The binder covers a surface of helices and loops on a luciferase-like domain-containing protein from Actinomycetes, where leucines and valines lie among serines, histidines and charged side chains.

Target sequence: MIKFYLMFNPFSWERMDKPIKLGGRRTDRYQHMLEQLAAHAELADRAGFEGVFFSEQHGNIEGIPEVTANPVLLDLFVASRTERLKVGQLGMTLPVSNPLLVADQIAQLDQLTGGRALAGFSRGNTPRWADQYGQHIPMRATRSDKSEADERNLRALQECWQIIKLAWTQDVFSFDGEFWKFPVPGTKWPYPHTKTWGAGVDEDDNLLGVSIAPGPYQTPHPRVFAPMSGRSATVRFWAREGATIMCLTPREDLVKGMLEVYADEAHQAGRTPRRGEGIIAGGTLSIAADEATARKRADLMSEWDSLVYSVAPYHLPHPMAFNGTPAQIVDQIGRIHSELGVDEFILTDYFPAPHGSEVSLEMLQLFAEEVLPAFQGKES

The starting design is a 63-residue minibinder with two helices: SAEEAKLARINSLAKQMNATLEQEFAVYFFKMGQSDDPAIRKEYDDLEAEYDRLTALFFEARA

The predicted pose of the binder on its target:
């Protein structure tokens, strides 16, 4: 069965030709975006999408790129308006975050949603905010350049994931790491009920371990995702850990290469992956009933990707593009699935910009009605 | 029309920018991660320079 996901990329602007100075600071634009987000999420839930994701991006006062400063809160907003849709992040920026707090937040989201949380983690490549958040660690955004700072960022990612995994799976744990020590040496905790009804203290009131409460709803924890990184070392790390890697490149030879990297790391970790395991593939949607309209939408989307994501400092190539009529997109997805084995697909759902609120929702509706059913969407 | 020609040029430049970045990513991910060869670094730097040139043309065309 093929599963479909949305990566929500909400913008403050309505359309590409209507830029808004300081648009990300405008309450009316954010409130309108939330109305559109609810509509997209409710549609995805009814149509049988498996789940949705938000990135973590702070400080985009110009209203582009996406305005997703707290993806866990946005996940809860979506979950509160849906019944089955899974909600996650892609991804929370571990090197500049307290991993115990991240573990707490996702576990609580999982409990609040009755087991609908997904978990996603990234290195963080945006110094505008990541360097600000990381200043006390200290930590800087990844430049993927193998510098000392970049290697330090990677080690912090790896350490934070180890801590989160312990926090989710152990009643009490300790950790003595390069960046974090849990507990902080010398911490005293004299609360008598911890000795009787809890754990992690000794007879002299020394704190020996830390915990989160609650733990996750799901056992052993929510499913883990990571975005494709510019560093192969990061990709290999996540593959070895069994995370699913979001791969937005249009180059199918690179998708195949990533599948091979995943399989190699899985084998080294003692797993036997299925064909196509480990990758979620996809990108933008430019769909219409007729080819001429779809082509105009695709051209606008291509210009938007160049304007917003390809320019410095982001330098992101355009993602895979699902352009055309429903039948053409069904054929494209079916071919990728058949040839590469990929059985998880993701749409980067841009709204309201570049097309505007009505057209962005119309495109998702058409995909849900005419494309999704061809792949035997979930039974109601 | 002049408006159609302007849009066609903008779209052409967007596609060229993307093609250059796709090549740059492939060099970065598959070659630079495997080697410190100065020729590979030069290949990456040349792609970065071409991207900068195309970006300037793209913004000029949209003006």
């Amino acid at each position: 069965m093929i599963k479909f996901y949305l990566m929500f990329n909400p913008f403050s602007w309505e359309r590409m030709d209507k830029p808004i100075k300081l648009g990300g600071r405008r309450t009316d634009r954010y409130q309108h975006m939330l109305e559109q987000l609810a509509a997209h999420a409710e549609l995805a839930d009814r149509a049988g999408f498996e789940g949705v994701f938000f990135s973590e991006q702070h400080g985009n006062i110009e209203g582009i790129p996406e305005v997703t400063a707290n993806p866990v809160l946005l996940d809860l907003f979506v979950a509160s308006r849906t019944e089955r849709l899974k909600v996650g992040q892609l991804g929370m920026t571990l090197p500049v975050s307290n991993p115990l707090l991240v573990a707490d937040q996702i576990a609580q989201l999982d409990q609040l949603t009755g087991g609908r949380a997904l978990a996603g983690f990234s290195r963080g490549n945006t110094p505008r905010w990541a360097d600000q958040y990381g200043q006390h660690i200290p930590m800087r955004a990844t430049r993927s350049d193998k510098s000392e700072a970049d290697e330090r960022n990677l080690r912090a990612l790896q350490e934070c994931w180890q801590i989160i995994k312990l926090a989710w799976t152990q009643d009490v744990f300790s950790f003595d790491g390069e960046f974090w020590k849990f507990p902080v040496p010398g911490t005293k905790w004299p609360y008598p009920h911890t000795k009787t009804w809890g754990a992690g203290v000794d007879e002299d009131d020394n704190l020996l371990g830390v915990s989160i409460a609650p733990g996750p709803y799901q056992t052993p924890h929510p499913r883990v995702f990571a975005p494709m990184s510019g560093r192969s070392a990061t990709v290999r790390f996540w593959a070895r850990e069994g995370a699913t890697i979001m791969c937005l490149t249009p180059r199918e030879d690179l998708v195949k290469g990533m599948l091979e990297v995943y399989a190699d790391e899985a084998h080294q970790a003692g797993r036997t992956p299925r064909r196509g395991e480990g990758i979620i593939a996809g990108g933008t949607l430019s769909i219409a009933a007729d080819e001429a309209t779809a082509r105009k939408r695709a051209d606008l989307m291509s210009e938007w990707d160049s304007l917003v994501y390809s320019v410095a400092p982001y330098h992101l190539p355009h993602p895979m593009a699902f352009n055309g009529t429903p039948a053409q997109i069904v054929d494209q997805i079916g071919r990728i699935h058949s040839e590469l084995g990929v059985d998880e697909f993701i749409l980067t759902d841009y709204f309201p910009a570049p097309h505007g609120s009505e057209v962005s929702l119309e495109m998702l509706q058409l995909f849900a009605e005419e494309v999704l059913p061809a792949f035997q969407g979930k039974e109601s | 029309s002049a408006e159609e020609a302007k849009l066609a040029r903008i779209n052409s430049l967007a596609k060229q920018m993307n093609a250059t970045l796709e090549q740059e990513f492939a060099v970065y991910f598959f070659k630079m991660g495997q080697s410190d060869d100065p020729a590979i670094r030069k290949e990456y730097d040349d792609l970065e320079a071409e991207y900068d040139r195309l970006t300037a043309l793209f913004f000029e065309a949209r003006a």

All structures and binding outcomes here are computed predictions, not measurements. Each candidate makes swaps in the parent, the best binder so far, and is compared with it.

## Positions 14 and 18

What comes of changing alanine 14 to serine and asparagine 18 to aspartate? Both lie in helix 1, with uncertain contacts because the parent has no reliable placement on the target. The modelled interface deteriorates. This candidate cannot be placed either, so contacts offer no explanation.

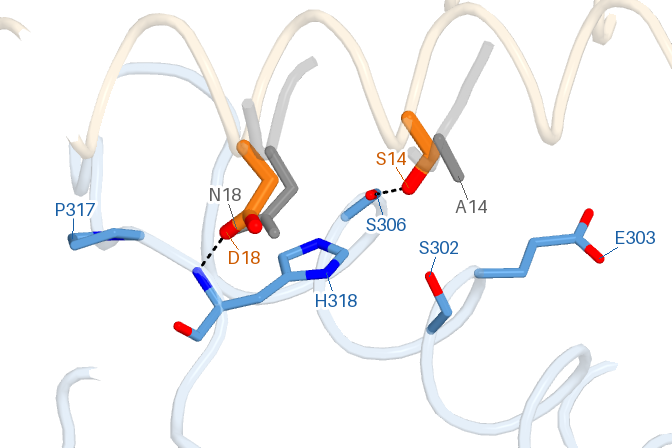
Alanine 14 to serine and asparagine 18 to aspartate, old side chains gray and new ones orange, with target residues including Ser306 and His318 in blue. Dashes in these pictures mark polar contacts in a single prediction; the text follows the consensus of the predictions, so the two can differ.

## Positions 21 and 48

How about leucine 21 to arginine in helix 1 and glutamate 48 to proline in helix 2, whose contacts are also uncertain? Again the modelled interface deteriorates, and the placement stays unsettled. Proline may disrupt helix 2, though either swap could be responsible.

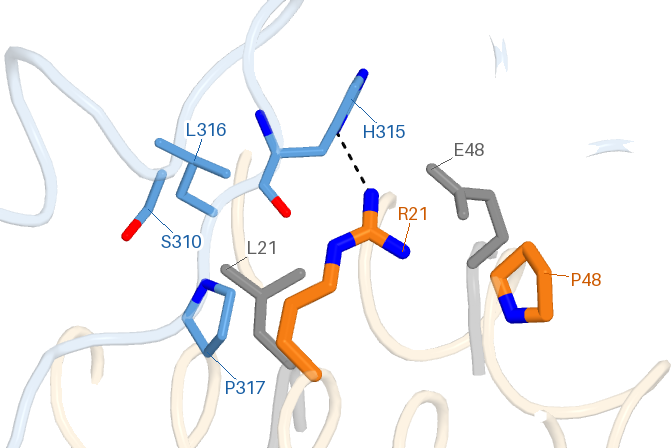
Leucine 21 to arginine and glutamate 48 to proline, with the target's Ser310, His315, Leu316 and Pro317.

## Positions 22 and 25

What if helix 1 of the still unplaced parent changes glutamate 22 to glutamine and phenylalanine 25 to glutamine? The modelled interface improves greatly, and both swaps are carried forward.

Gln22 rests against the target's Pro250 and Arg251, while Gln25 hydrogen-bonds to target Thr249 and lies against Leu254. Neutral amides may suit this partly polar patch, but the credit belongs to the pair.

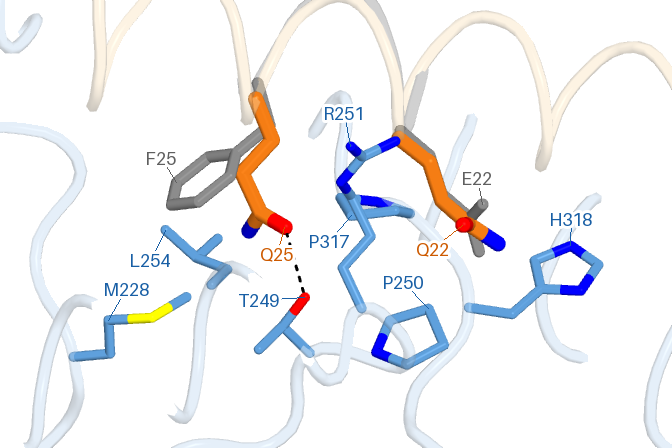
Glutamate 22 to glutamine and phenylalanine 25 to glutamine, with the target's Thr249, Pro250, Arg251 and Leu254.

## Position 33

What does glycine 33 to glutamate do, at a helix 1 position that only grazes the target's Lys146? It improves the modelled interface and joins the parent.

Glu33 forms a salt bridge with target Arg231 and hydrogen-bonds to the side chain and backbone of Ser232. These partners suit a carboxylate, and probably outweigh a lost hydrogen bond between the binder's Met32 backbone and target Lys146.

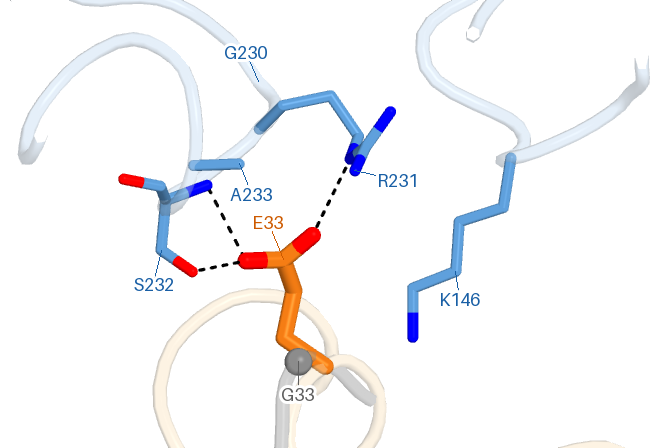
Glycine 33 to glutamate, with the target's Lys146, Arg231 and Ser232.

## Position 51

How does tyrosine 51 to asparagine fare? This helix 2 tyrosine leans on the target's Ser310 and His315 and hydrogen-bonds to the backbone at Ser310 and Val311. A large improvement in the modelled interface makes this candidate the parent.

Asn51 keeps only the bond to target Ser310, and binder Asn18 loses a hydrogen bond to target His318. However, the binder's Met17 now reaches target Ser310, and its Thr55 meets target Val311. Removing the bulky ring may let both helices settle closer.

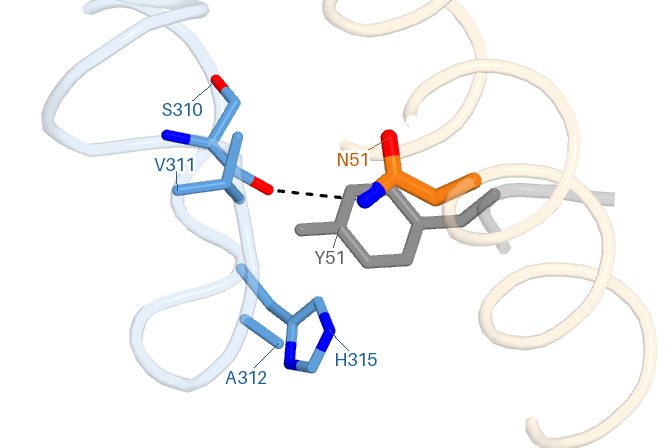
Tyrosine 51 to asparagine, with the target's Ser310, Val311 and His315.

## Position 15

What follows from lysine 15 to leucine, where helix 1 brushes the target's Asp299 and Ser302? The modelled interface holds steady, and the parent stays. Leu15 merely skims target Ser302, suggesting a peripheral position.

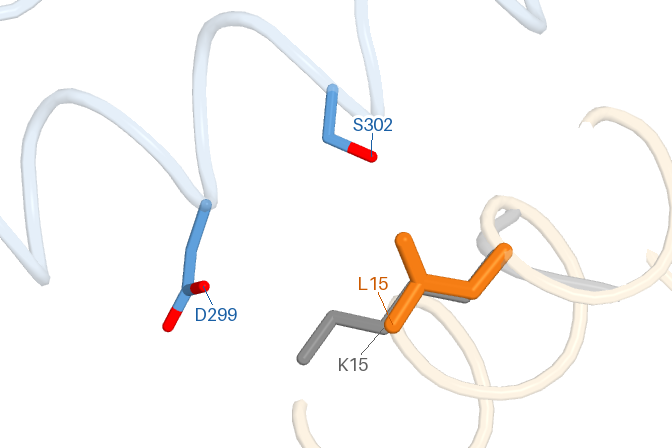
Lysine 15 to leucine, with the target's Asp299 and Ser302.

## Positions 18 and 62

What about asparagine 18 to glutamate with arginine 62 to asparagine? Asn18 lies against the target's His318 and hydrogen-bonds to its backbone. Arg62, in helix 2, makes a salt bridge with target Glu303 and touches Leu307.

The modelled interface deteriorates sharply, and the binder can no longer be placed reliably. Adding negative charge and removing positive charge near an acidic target helix may contribute, though the swaps' effects cannot be separated.

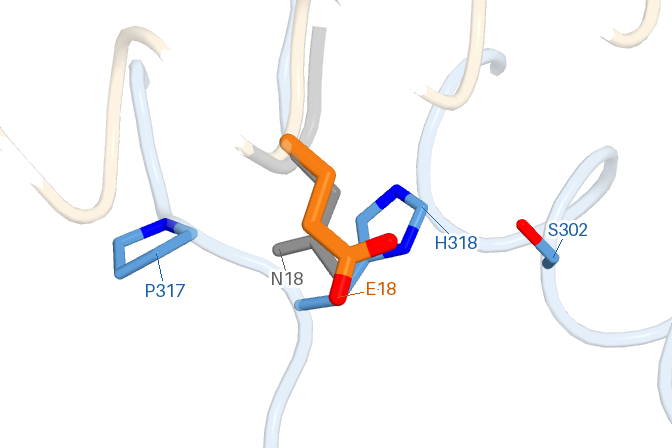
Asparagine 18 to glutamate, with the target's Ser302, Pro317 and His318.

## Position 17

How does methionine 17 to serine play out, where helix 1 presses on the target's Ser306 and Ser310? The result is a large deterioration of the modelled interface. Ser17 finds no lasting contact, and the binder sits differently. Serine is probably too short to fill methionine's space.

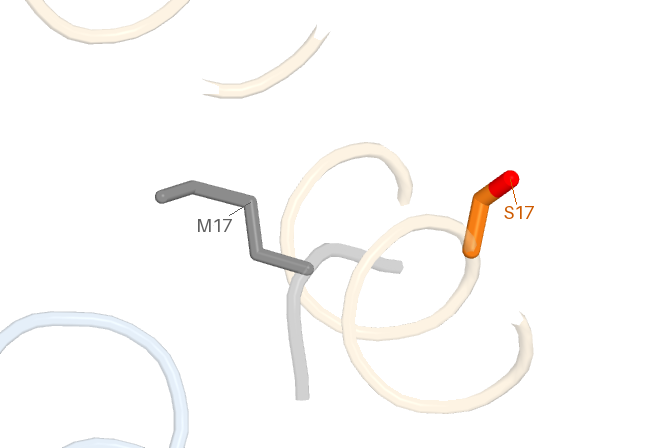
Methionine 17 to serine, with the old binder laid onto the new pose and no target residue near enough to draw.

## Positions 29 and 30

What happens with phenylalanine 29 to threonine and phenylalanine 30 to asparagine in helix 1? The first ring covers the target's Leu254, Gly257 and Met258, and the second its Asp253 and Leu254.

Little changes in the modelled interface's standing, so the parent remains. Thr29 retains only target Leu254, which Asn30 hardly reaches. The contacts do not explain why losing this packing costs so little.

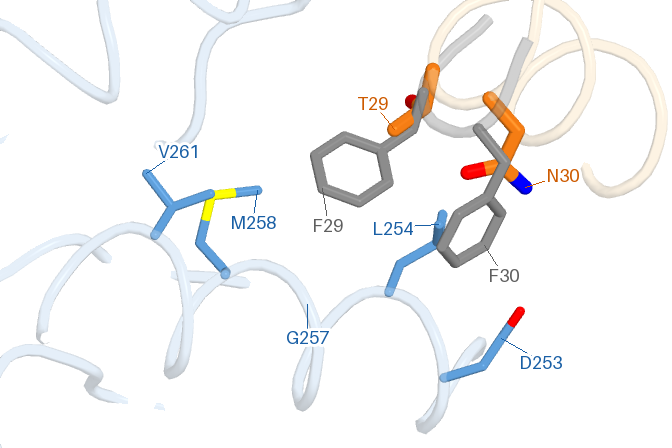
Phenylalanine 29 to threonine and phenylalanine 30 to asparagine, with the target's Asp253, Leu254, Gly257 and Met258.

## Positions 14 and 23

Where do alanine 14 to serine and glutamine 23 to glutamate lead? In helix 1, Ala14's backbone hydrogen-bonds to target Ser306, and Gln23 grazes target Arg251.

The modelled interface comes out about level, and neither swap is kept. Ser14 hydrogen-bonds to the target's Ser302 and Ser306, while Glu23 remains at the fringe of target Arg251. The added bonds may simply replace bonds to water.

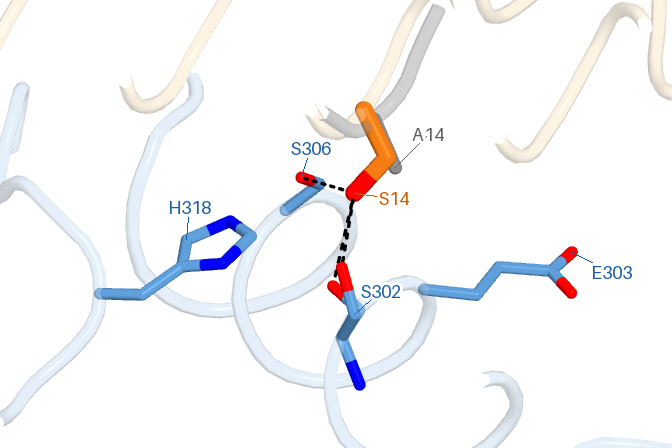
Alanine 14 to serine, with the target's Ser302 and Ser306.

## Positions 21 and 25

What do leucine 21 to methionine and glutamine 25 to phenylalanine do together? Leu21 nestles among the target's Ser310, His315, Leu316 and Pro317, and Gln25 engages its Thr249 and Leu254. With this pair, the modelled interface deteriorates greatly.

Met21 keeps only target Ser310 and Pro317, and Phe25 meets target Met228 instead. The binder's Gln22 takes over the bond to target Thr249, while its Ala14 and Met17 lose contacts. Helix 1 probably fits less well, although neither swap can be blamed alone.

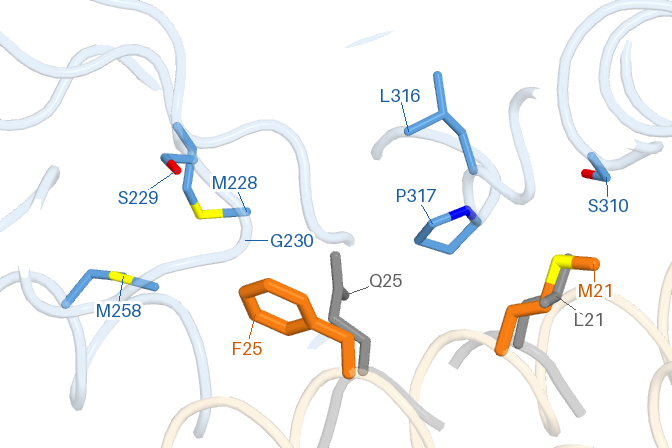
Leucine 21 to methionine and glutamine 25 to phenylalanine, with the target's Met228, Ser310, Leu316 and Pro317.

## Position 30

And phenylalanine 30 to isoleucine, replacing the ring beside the target's Asp253 and Leu254? The modelled interface fares about the same, leaving the parent in place. Ile30 still touches target Leu254, and nearby contacts shift, suggesting the ring is dispensable.

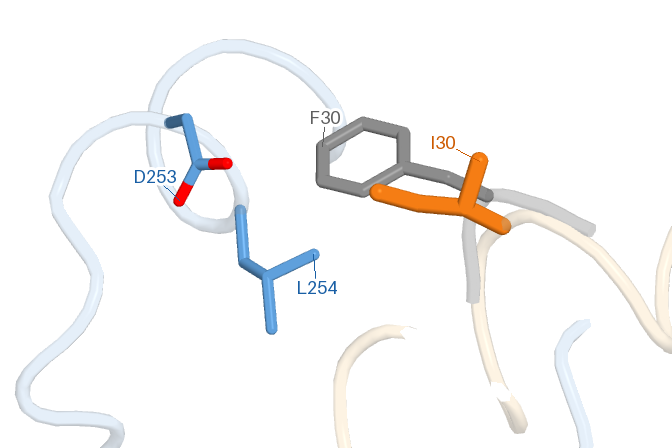
Phenylalanine 30 to isoleucine, with the target's Asp253 and Leu254.

## Positions 30 and 62

What of phenylalanine 30 to tyrosine with arginine 62 to histidine? Phe30 touches target Asp253 and Leu254, and Arg62 target Glu303 and Leu307. There is no appreciable gain or loss for the modelled interface, and the parent stands.

Tyr30 adds hydrogen bonds to target Asp253, while His62 replaces the salt bridge to target Glu303 with a hydrogen bond. Both swaps may be tolerated, or their effects may cancel.

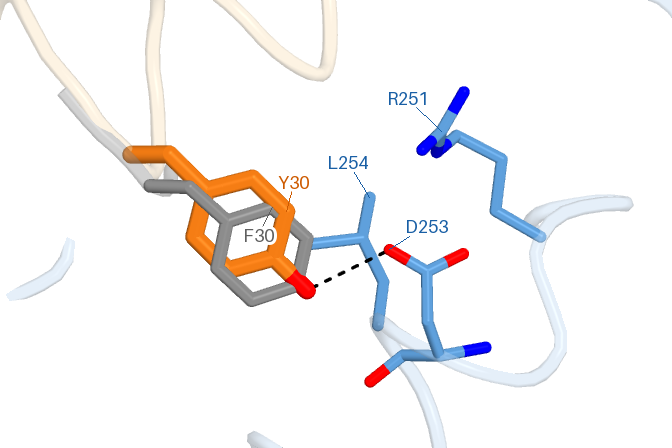
Phenylalanine 30 to tyrosine, with the target's Arg251, Asp253 and Leu254.

## What the predictions favor

The best design carries Gln22, Gln25, Glu33 and Asn51, with a confident modelled interface far better than the start's: SAEEAKLARINSLAKQMNATLQQEQAVYFFKMEQSDDPAIRKEYDDLEAENDRLTALFFEARA

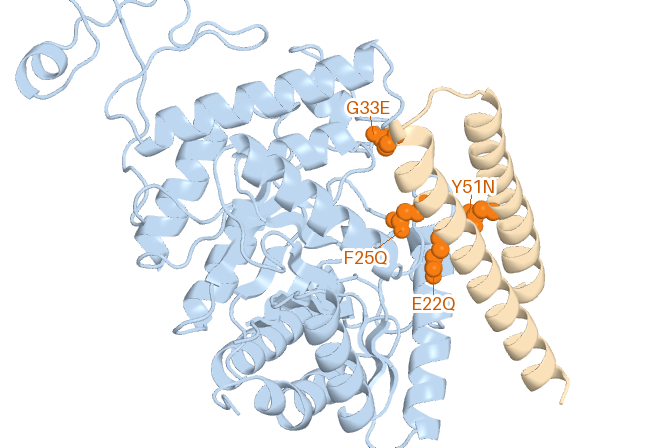
The final complex, target pale blue and binder pale orange, with side chains that differ from the start as orange spheres.

Along binder helix 1, the predictions favor sizeable nonpolar side chains, Met17 and Leu21, around target Ser310. They favor neutral amides at 18, 22 and 25, although the evidence for these positions and for 21 comes from paired swaps. Glutamate suits position 33, where the final model retains its hydrogen bonds to target Ser232 but not the salt bridge.

On helix 2, they favor a small polar residue at 51. The binder's Glu48 and Asp52 hydrogen-bond to target His315, its Phe58 and Phe59 cover target Leu307, and its Arg62 pairs with target Glu303. Binder positions 15 and 30 look permissive, as do 14, 23 and 29 on weaker evidence. The predictions argue against shortening 17 to serine or placing a bulky tyrosine at 51 and, more tentatively, against an acid at 18, an aromatic ring at 25 or proline within helix 2.